Student: The target is a TusA family sulfurtransferase from Argonema: MSNPALSTPDAHLDLRGTPCPINFVRTKLRLEQMSQGSLLEVWLDPGEPIEQVPDSLVMEGYQLEQVEDRNGFFAILVRRPLD

The starting antibody Fv, numbered sequentially along each chain, is: VH: EVQLVESGGGLIQPGGSLRLSCAASGLTGGLGVMSWVRQAPGKGLEWVSVIYERGKAKYADSVKGRFTISRDNSKNTLYLQMNSLRAEDTAVYYCARRVASKVSWGQGTLVTVSS VL: DIQMTQSPSSLSASVGDRVTITCQASQDVYILLNWYQQKPGKAPKLLIYDANKLRTGVPSRFSGSGSGTDFTFTISSLQPEDIATYYCQQSISYPKTFGQGTRLEIK

Folding the sequences together gives this model.
């Protein structure tokens, strides 16, 4: 079970209402603008966004640290790796 | 600096099997996302397979059902099990490591499938 | 699968010439397009990622542009060491497909 609150992110990106794959592209581009090791909180709609965006990020080598159900949307924590 | 060294290539008859290895060194944070990419003699680059940290894998249609990608995180080694080999599988096989925008490649190992 | 088509398949140019290679994707790949250089007998080397970002240590004569489905790779002043085959690759989805390659030679 995830803890009741997310870790403190370095930035926040609200992608509710944003369809795939644009939501993935925007997340990746935001992470690349942040320092290595930075943590980004992203909000995603249920359905295709939460089913696909986390997998796409992991397949690009970003670190998915937490997923939290926020009763109507999801919050994910994604870390830009140190390399 | 990250170094990737492939091994296990060679000459095999059609229908045979080979297992390729890719040993990684100089890593900061494990294997990351690992891929196999191949290049037939005189031809272009063809993506073959990918595996990520938790073991989920994807395959090109041309190898699905015949090739299996795997990894041993304790040994920092990537594998490609190639079964039911065909002449069209003849290629130099490269392993590649991706961490965000950073990509490292090995030197490749030659697989020749011929009677 | 997303198909990547490069043009031309080969070209010859003189030292100092401006060289342009194009790449077309069968679907929108946004800016997620890479350019690789491969010299004979060597592994591919990433030059440009995300359409126009130069990898650290890559000479500034190399550049990329485009978005969506149409992309261009340029060498502003060709040098003898630029003899290679160049590949584009989309990186939005698996399989991360490559173009067929462009063989560049010096006249």

Tutor: Every structure here, and every verdict on whether binding rises, falls or holds, is computed rather than measured.

Student: What happens to affinity with A to R at VH position 100 and L to E at VL position 32?

Tutor: Predicted affinity drops sharply, so the starting design stays. There, VH A100 makes a backbone-to-backbone hydrogen bond with target E60 and rests against target Y62 and P81, while VL L32 lies against target K28. The variant cannot be placed reliably on the target, so its contacts offer no explanation.

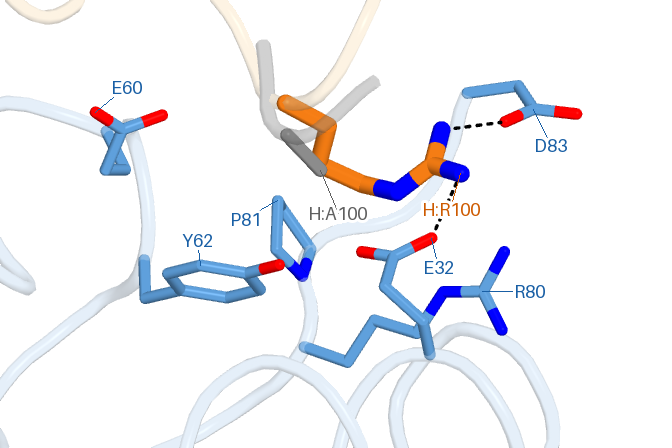
A to R at VH position 100, with the old side chain gray, the new one orange, and target residues including E60, Y62 and P81 blue. Dashes in these pictures mark polar contacts in a single prediction; the description keeps to bonds found in a majority of the models.

Student: Would a variant with G to S at VH position 29 and I to V at VL position 31 beat the starting design?

Tutor: Yes, it is predicted to bind better, and both substitutions carry forward. VH G29 has no stable contact, whereas serine hydrogen-bonds to target D83. VL position 31 touches target L29 either way. The added bond may explain the gain, but neither substitution is tested alone.

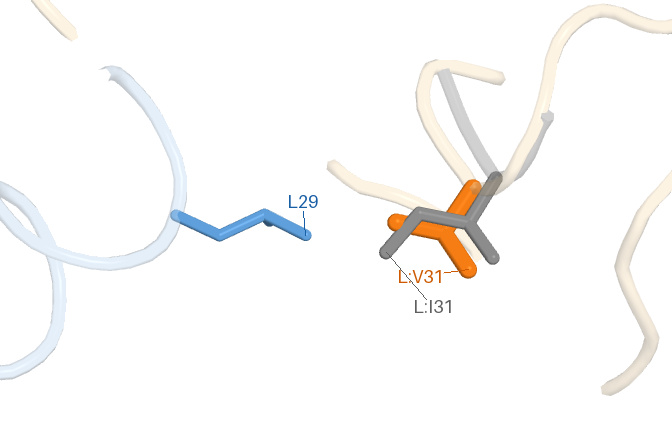
I to V at VL position 31, with target L29.

Student: How does R to S at VH position 97, with Y to F at VL position 30, fare against the best design so far?

Tutor: It fares far worse in the prediction and is dropped. VL F30 keeps the tyrosine's contacts with target P21, I22 and V25. However, VH position 97 loses its salt bridge to target D83, and VH A100 loses its backbone bond to target E60. Those polar losses seem the likelier cause.

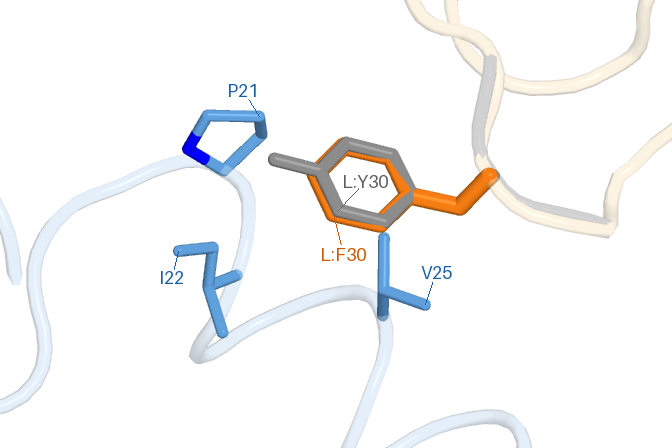
Y to F at VL position 30, with target P21, I22 and V25.

Student: Does the variant with K to S at VH position 58 and K to Q at VL position 96 lose affinity?

Tutor: Yes, a large loss is predicted. VH position 58 lets go of target M59, and VL position 96 trades its salt bridge with target E60 for a hydrogen bond. Either could matter. New links from VH R54 to the target L64 backbone and from VH R98 to target E60 apparently cannot compensate.

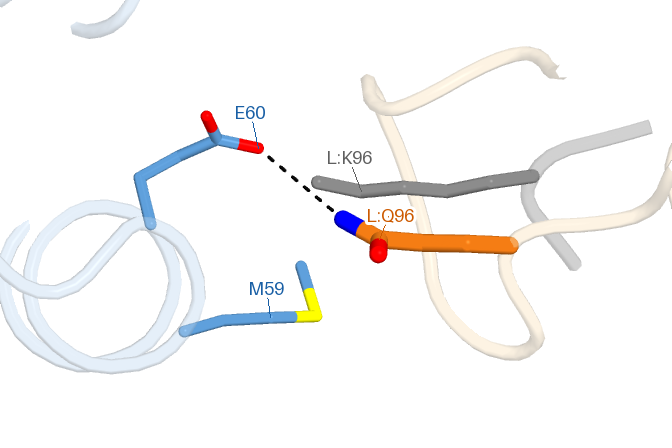
K to Q at VL position 96, with target M59 and E60.

Student: Does K to T at VH position 56 retain, exceed or fall short of the binding of the best design so far?

Tutor: Its computed binding falls short. VH K56 only grazes target D55 in the best design so far, though they form a salt bridge in the starting design. Threonine makes no lasting contact, which suggests that a long, positive side chain is useful near this acid.

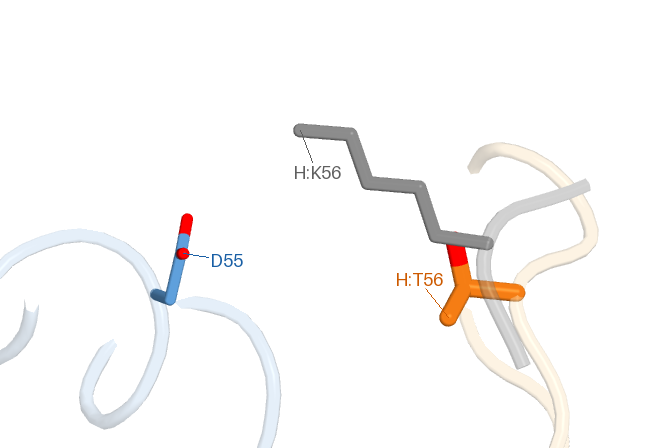
K to T at VH position 56, with target D55.

Student: True or false: E to M at VH position 53, with K to N at VL position 96, strengthens binding.

Tutor: False; predicted binding gets much weaker. VH position 53 loses contact with target V58, and the short, neutral VL N96 no longer engages target E60. Target M59 also loses its contact with VH K58 and its backbone hydrogen bond with VL Y94, so the whole patch appears to loosen.

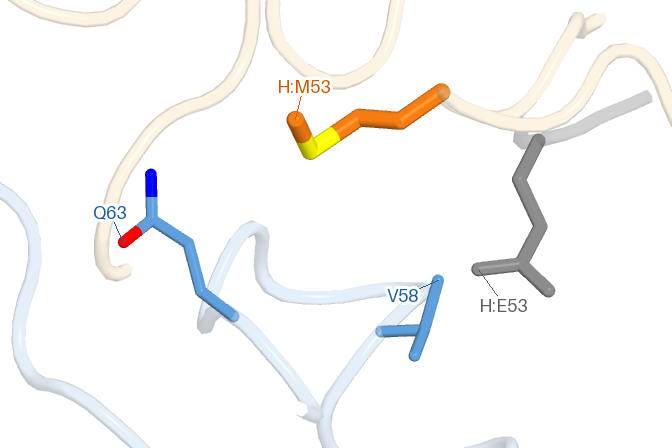
E to M at VH position 53, with target V58 and Q63.

Student: What does Y to T at VH position 52 do to affinity?

Tutor: It raises predicted affinity and joins the best design so far. Threonine still meets target V58 and M59, so the ring seems unnecessary. Elsewhere, VH R98 gains a salt bridge to target E60 while VH A100 loses its backbone bond to that residue. The smaller side chain may let the loops settle differently.

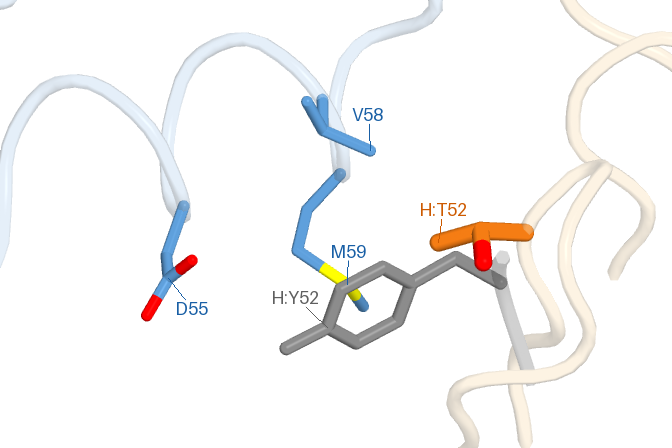
Y to T at VH position 52, with target D55, V58 and M59.

Student: If built, would a variant with Y to M at VL position 30 and S to R at VL position 91 beat the best design so far?

Tutor: Probably not; it is expected to fall short. Methionine keeps target I22 and V25 but misses P21, and arginine, like serine, only brushes target E60. VH R98 gains a hydrogen bond to the target E60 backbone and VL L32 reaches target V25. Losing the ring or accommodating the bulky arginine may outweigh those gains.

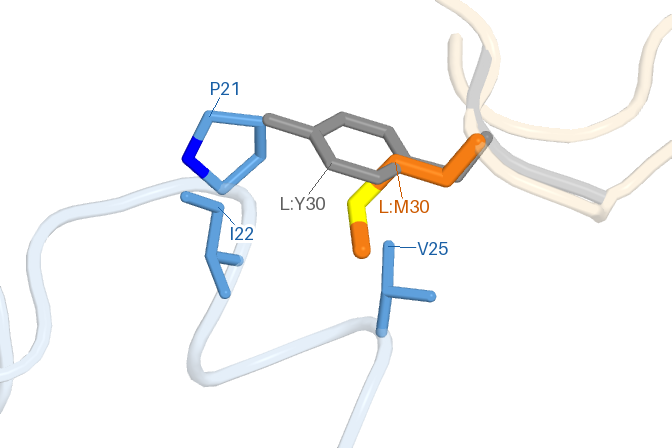
Y to M at VL position 30, with target P21, I22 and V25.

Student: How does the variant with T to L at VH position 52 and A to R at VH position 100 fare?

Tutor: Far worse, by prediction. Leucine keeps the contacts with target V58 and M59. Arginine forms salt bridges with target E32 and D83, but sits close to the positive target R80. Meanwhile, VH V99 loses target P81 and D83, and VH S29 loses a hydrogen bond to the target L82 backbone. New salt bridges may not repay charge repulsion and disturbed neighbours.

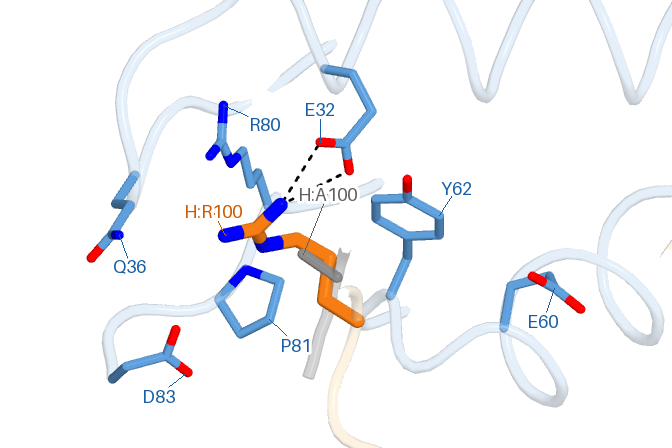
A to R at VH position 100, with target residues including E32, R80 and D83.

Student: Is affinity lost with K to N at VH position 58 and L to W at VL position 32?

Tutor: Yes, modelled affinity falls. Tryptophan adds target V25 and L29 to the leucine's K28 contact, and VH R97 regains its bridge to target D83. But VH N58 scarcely reaches target M59, and packing is lost between VH R98 and target E60, VH A100 and target P81, and VL V31 and target L29. Either substitution could be responsible.

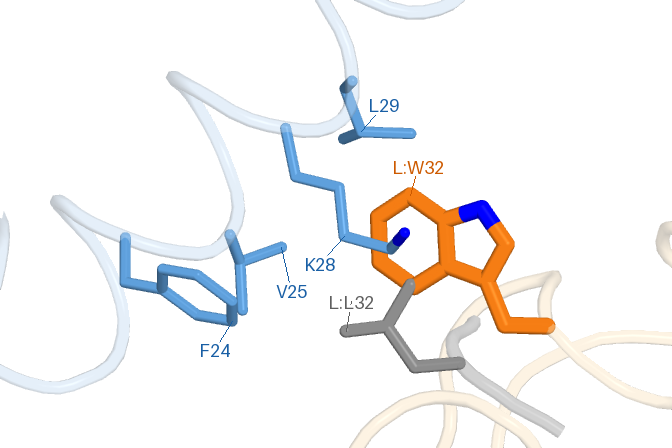
L to W at VL position 32, with target F24, V25, K28 and L29.

Student: Does Y to H at VL position 30, with S to T at VL position 91, match, exceed or trail the best design so far?

Tutor: It roughly matches it in predicted binding, and ties are not carried forward. Histidine touches target I22 and V25 but loses P21, while VL position 91 stays at the fringe of target E60. Other contacts shift too, but the one with target P21 looks dispensable for VL position 30.

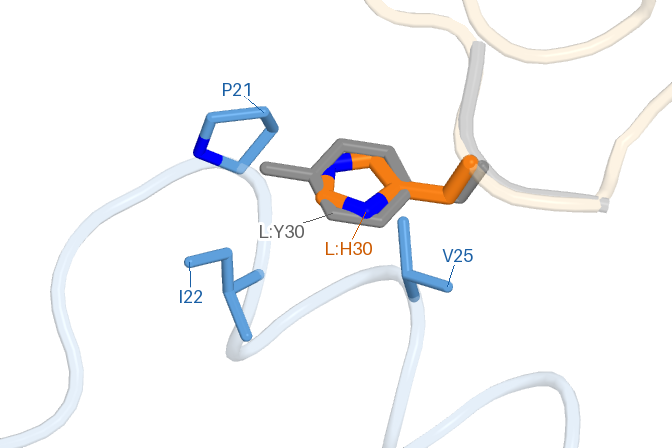
Y to H at VL position 30, with target P21, I22 and V25.

Student: True or false: V to A at VL position 31, with Y to Q at VL position 94, strengthens binding.

Tutor: False; computed binding is essentially unchanged. Alanine hardly reaches target L29, and glutamine gives up the tyrosine's packing and hydrogen bond at target M59. Gains elsewhere may offset this: VH A100 bonds to the target E60 backbone, VL L32 meets target F24, and VL D50 meets target L29.

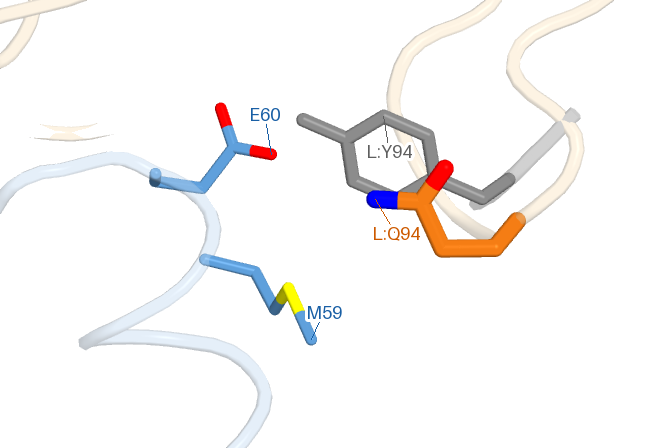
Y to Q at VL position 94, with target M59 and E60.

Student: What does K to H at VL position 96 do to affinity?

Tutor: It leaves predicted affinity about where it is. The salt bridge to target E60 becomes a hydrogen bond, so a polar partner may suffice. Glutamine also makes such a bond, which hints that the earlier variant containing it suffers from its substitution at VH position 58.

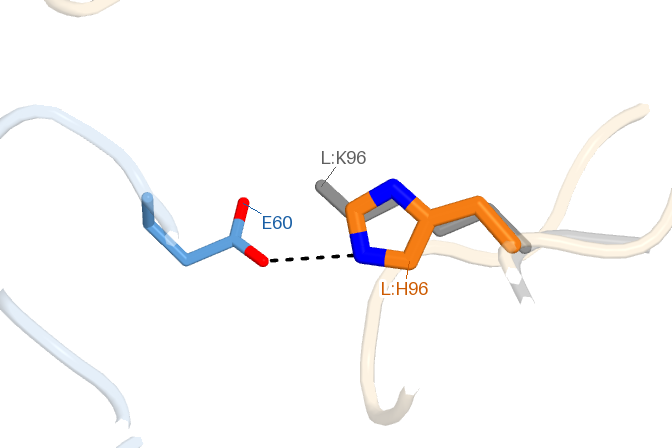
K to H at VL position 96, with target E60.

Student: Would K to Y at VL position 53, with S to G at VL position 91, beat the best design so far?

Tutor: Probably not; they are predicted to be even. VL position 53 swaps a glancing contact with target E32 for one with target Q33, and VL position 91 remains marginal at target E60. VL I92 picks up target F24, while VH R98 loses its salt bridge to target E60.

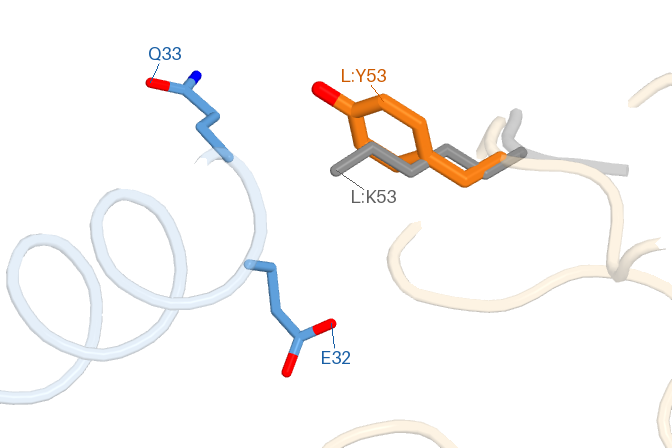
K to Y at VL position 53, with target E32 and Q33.

Student: How does R to G at VH position 98 fare?

Tutor: About equally, in the prediction. Glycine loses the arginine's packing and salt bridge at target E60, and VH V99 and A100 come away from target P81. VH S29 gains contact with target L82 and VL L32 with target V25, but the contacts do not really explain why so much loss is tolerated.

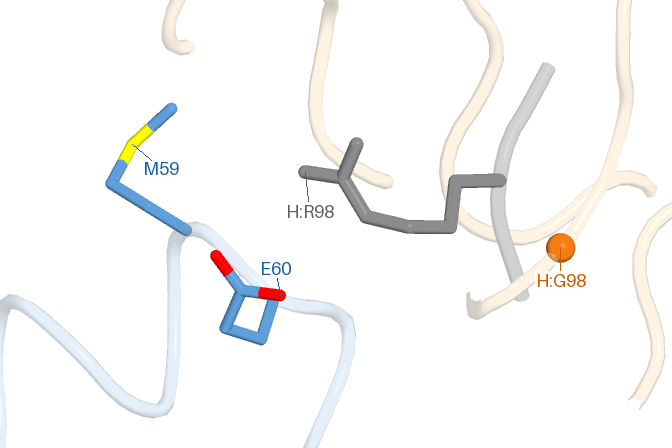
R to G at VH position 98, with target M59 and E60.

Student: Does the variant with S to P at VH position 101 and K to L at VL position 53 lose affinity?

Tutor: No, modelled affinity is preserved. Proline gives up the serine's hydrogen bond to target E32 and just skims target R80, while leucine loses the lysine's faint contact with target E32. Among other shifts, VH R97 regains its salt bridge to target D83, perhaps compensating.

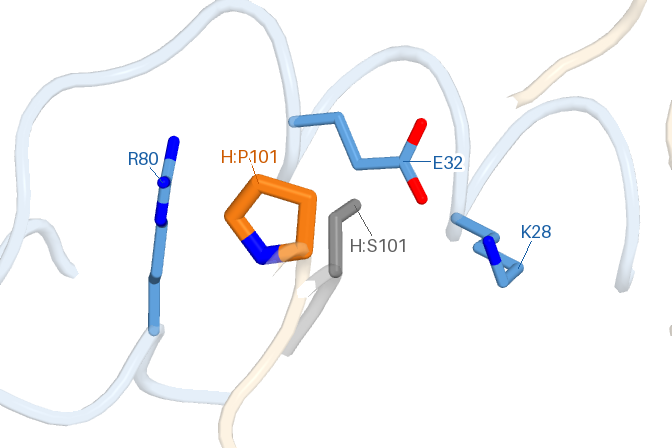
S to P at VH position 101, with target K28, E32 and R80.

Student: Does A to T at VH position 100, with I to D at VL position 92, match, exceed or fall short of the best design so far?

Tutor: Its predicted binding falls far short. Threonine keeps target P81 and trades target Y62 for packing and a hydrogen bond at target R80. Aspartate abandons the isoleucine's contacts with target P21 and V25, only grazing F24. A charge probably suits that nonpolar patch poorly, though added bulk at VH position 100 may also hurt.

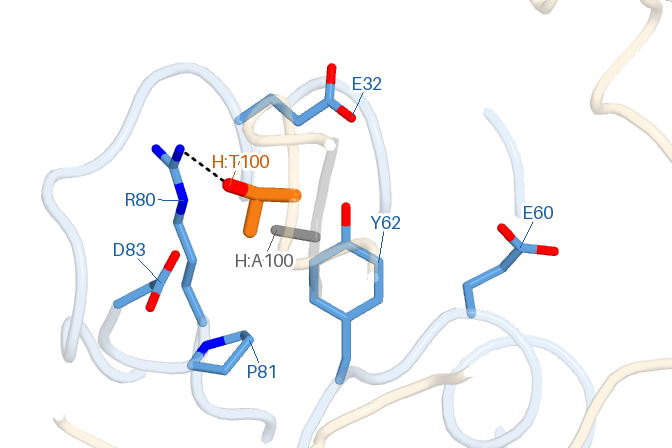
A to T at VH position 100, with target residues including Y62, R80 and P81.

Student: True or false: G to Q at VH position 32, with R to Q at VL position 55, strengthens binding.

Tutor: True, predicted binding improves, and both are kept. VH Q32 lightly touches target G61 and P81, where glycine has no stable contact, and VL position 55 has none before or after. VH A100 loses target P81, and VL D50 comes near the like-charged target E32. These contacts do not explain the gain.

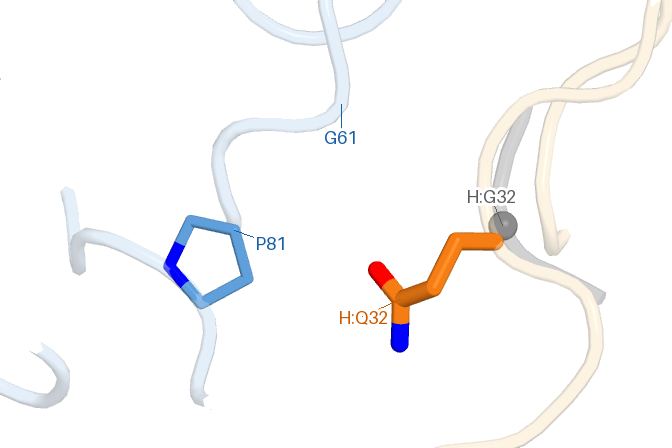
G to Q at VH position 32, with target G61 and P81.

Student: Which design is best overall?

Tutor: The one combining G to S at position 29, G to Q at position 32 and Y to T at position 52 in VH with I to V at position 31 and R to Q at position 55 in VL. It is predicted to bind far better than the start, with a confidently modelled interface: VH: EVQLVESGGGLIQPGGSLRLSCAASGLTSGLQVMSWVRQAPGKGLEWVSVITERGKAKYADSVKGRFTISRDNSKNTLYLQMNSLRAEDTAVYYCARRVASKVSWGQGTLVTVSS VL: DIQMTQSPSSLSASVGDRVTITCQASQDVYVLLNWYQQKPGKAPKLLIYDANKLQTGVPSRFSGSGSGTDFTFTISSLQPEDIATYYCQQSISYPKTFGQGTRLEIK

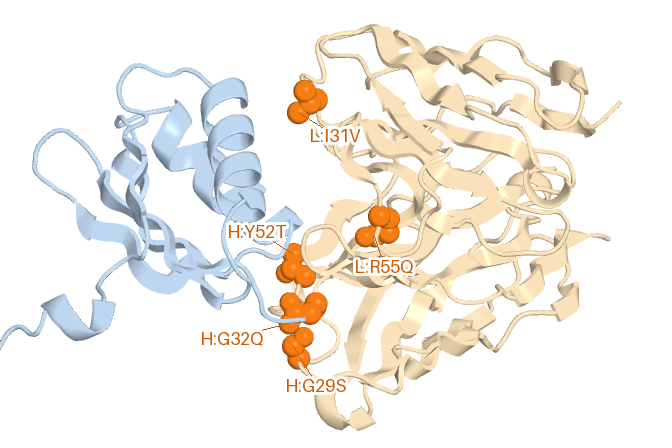
The whole final complex, with the target pale blue, the binder pale orange, and side chains that differ from the start as orange spheres.

Student: What does this target want from a binder?

Tutor: The predictions favor nonpolar contact on two helical patches. VL Y30, V31, L32 and I92 cover the one formed by target P21, I22, V25 and L29. VH T52, K56 and K58 and VL Y94 surround target M59, with threonine preferred over tyrosine at VH position 52.

They also favor complementary charges: VH K56 at target D55, VH R97 at target D83, VL D50 at target K28, and lysine or a hydrogen-bonding histidine at VL position 96 for target E60. Small hydroxyl-bearing residues, VH T28 and S29, bond to the backbone of the target's tail. Not every salt bridge is needed, since VH R98 can go with little predicted effect.

The predictions argue against shortening the lysines at VH positions 56 and 58, removing VH R97, enlarging VH A100, or putting acids at VL positions 32 and 92. Of those warnings, only the one for VH position 56 rests on a lone substitution; the rest are inferred from pairs.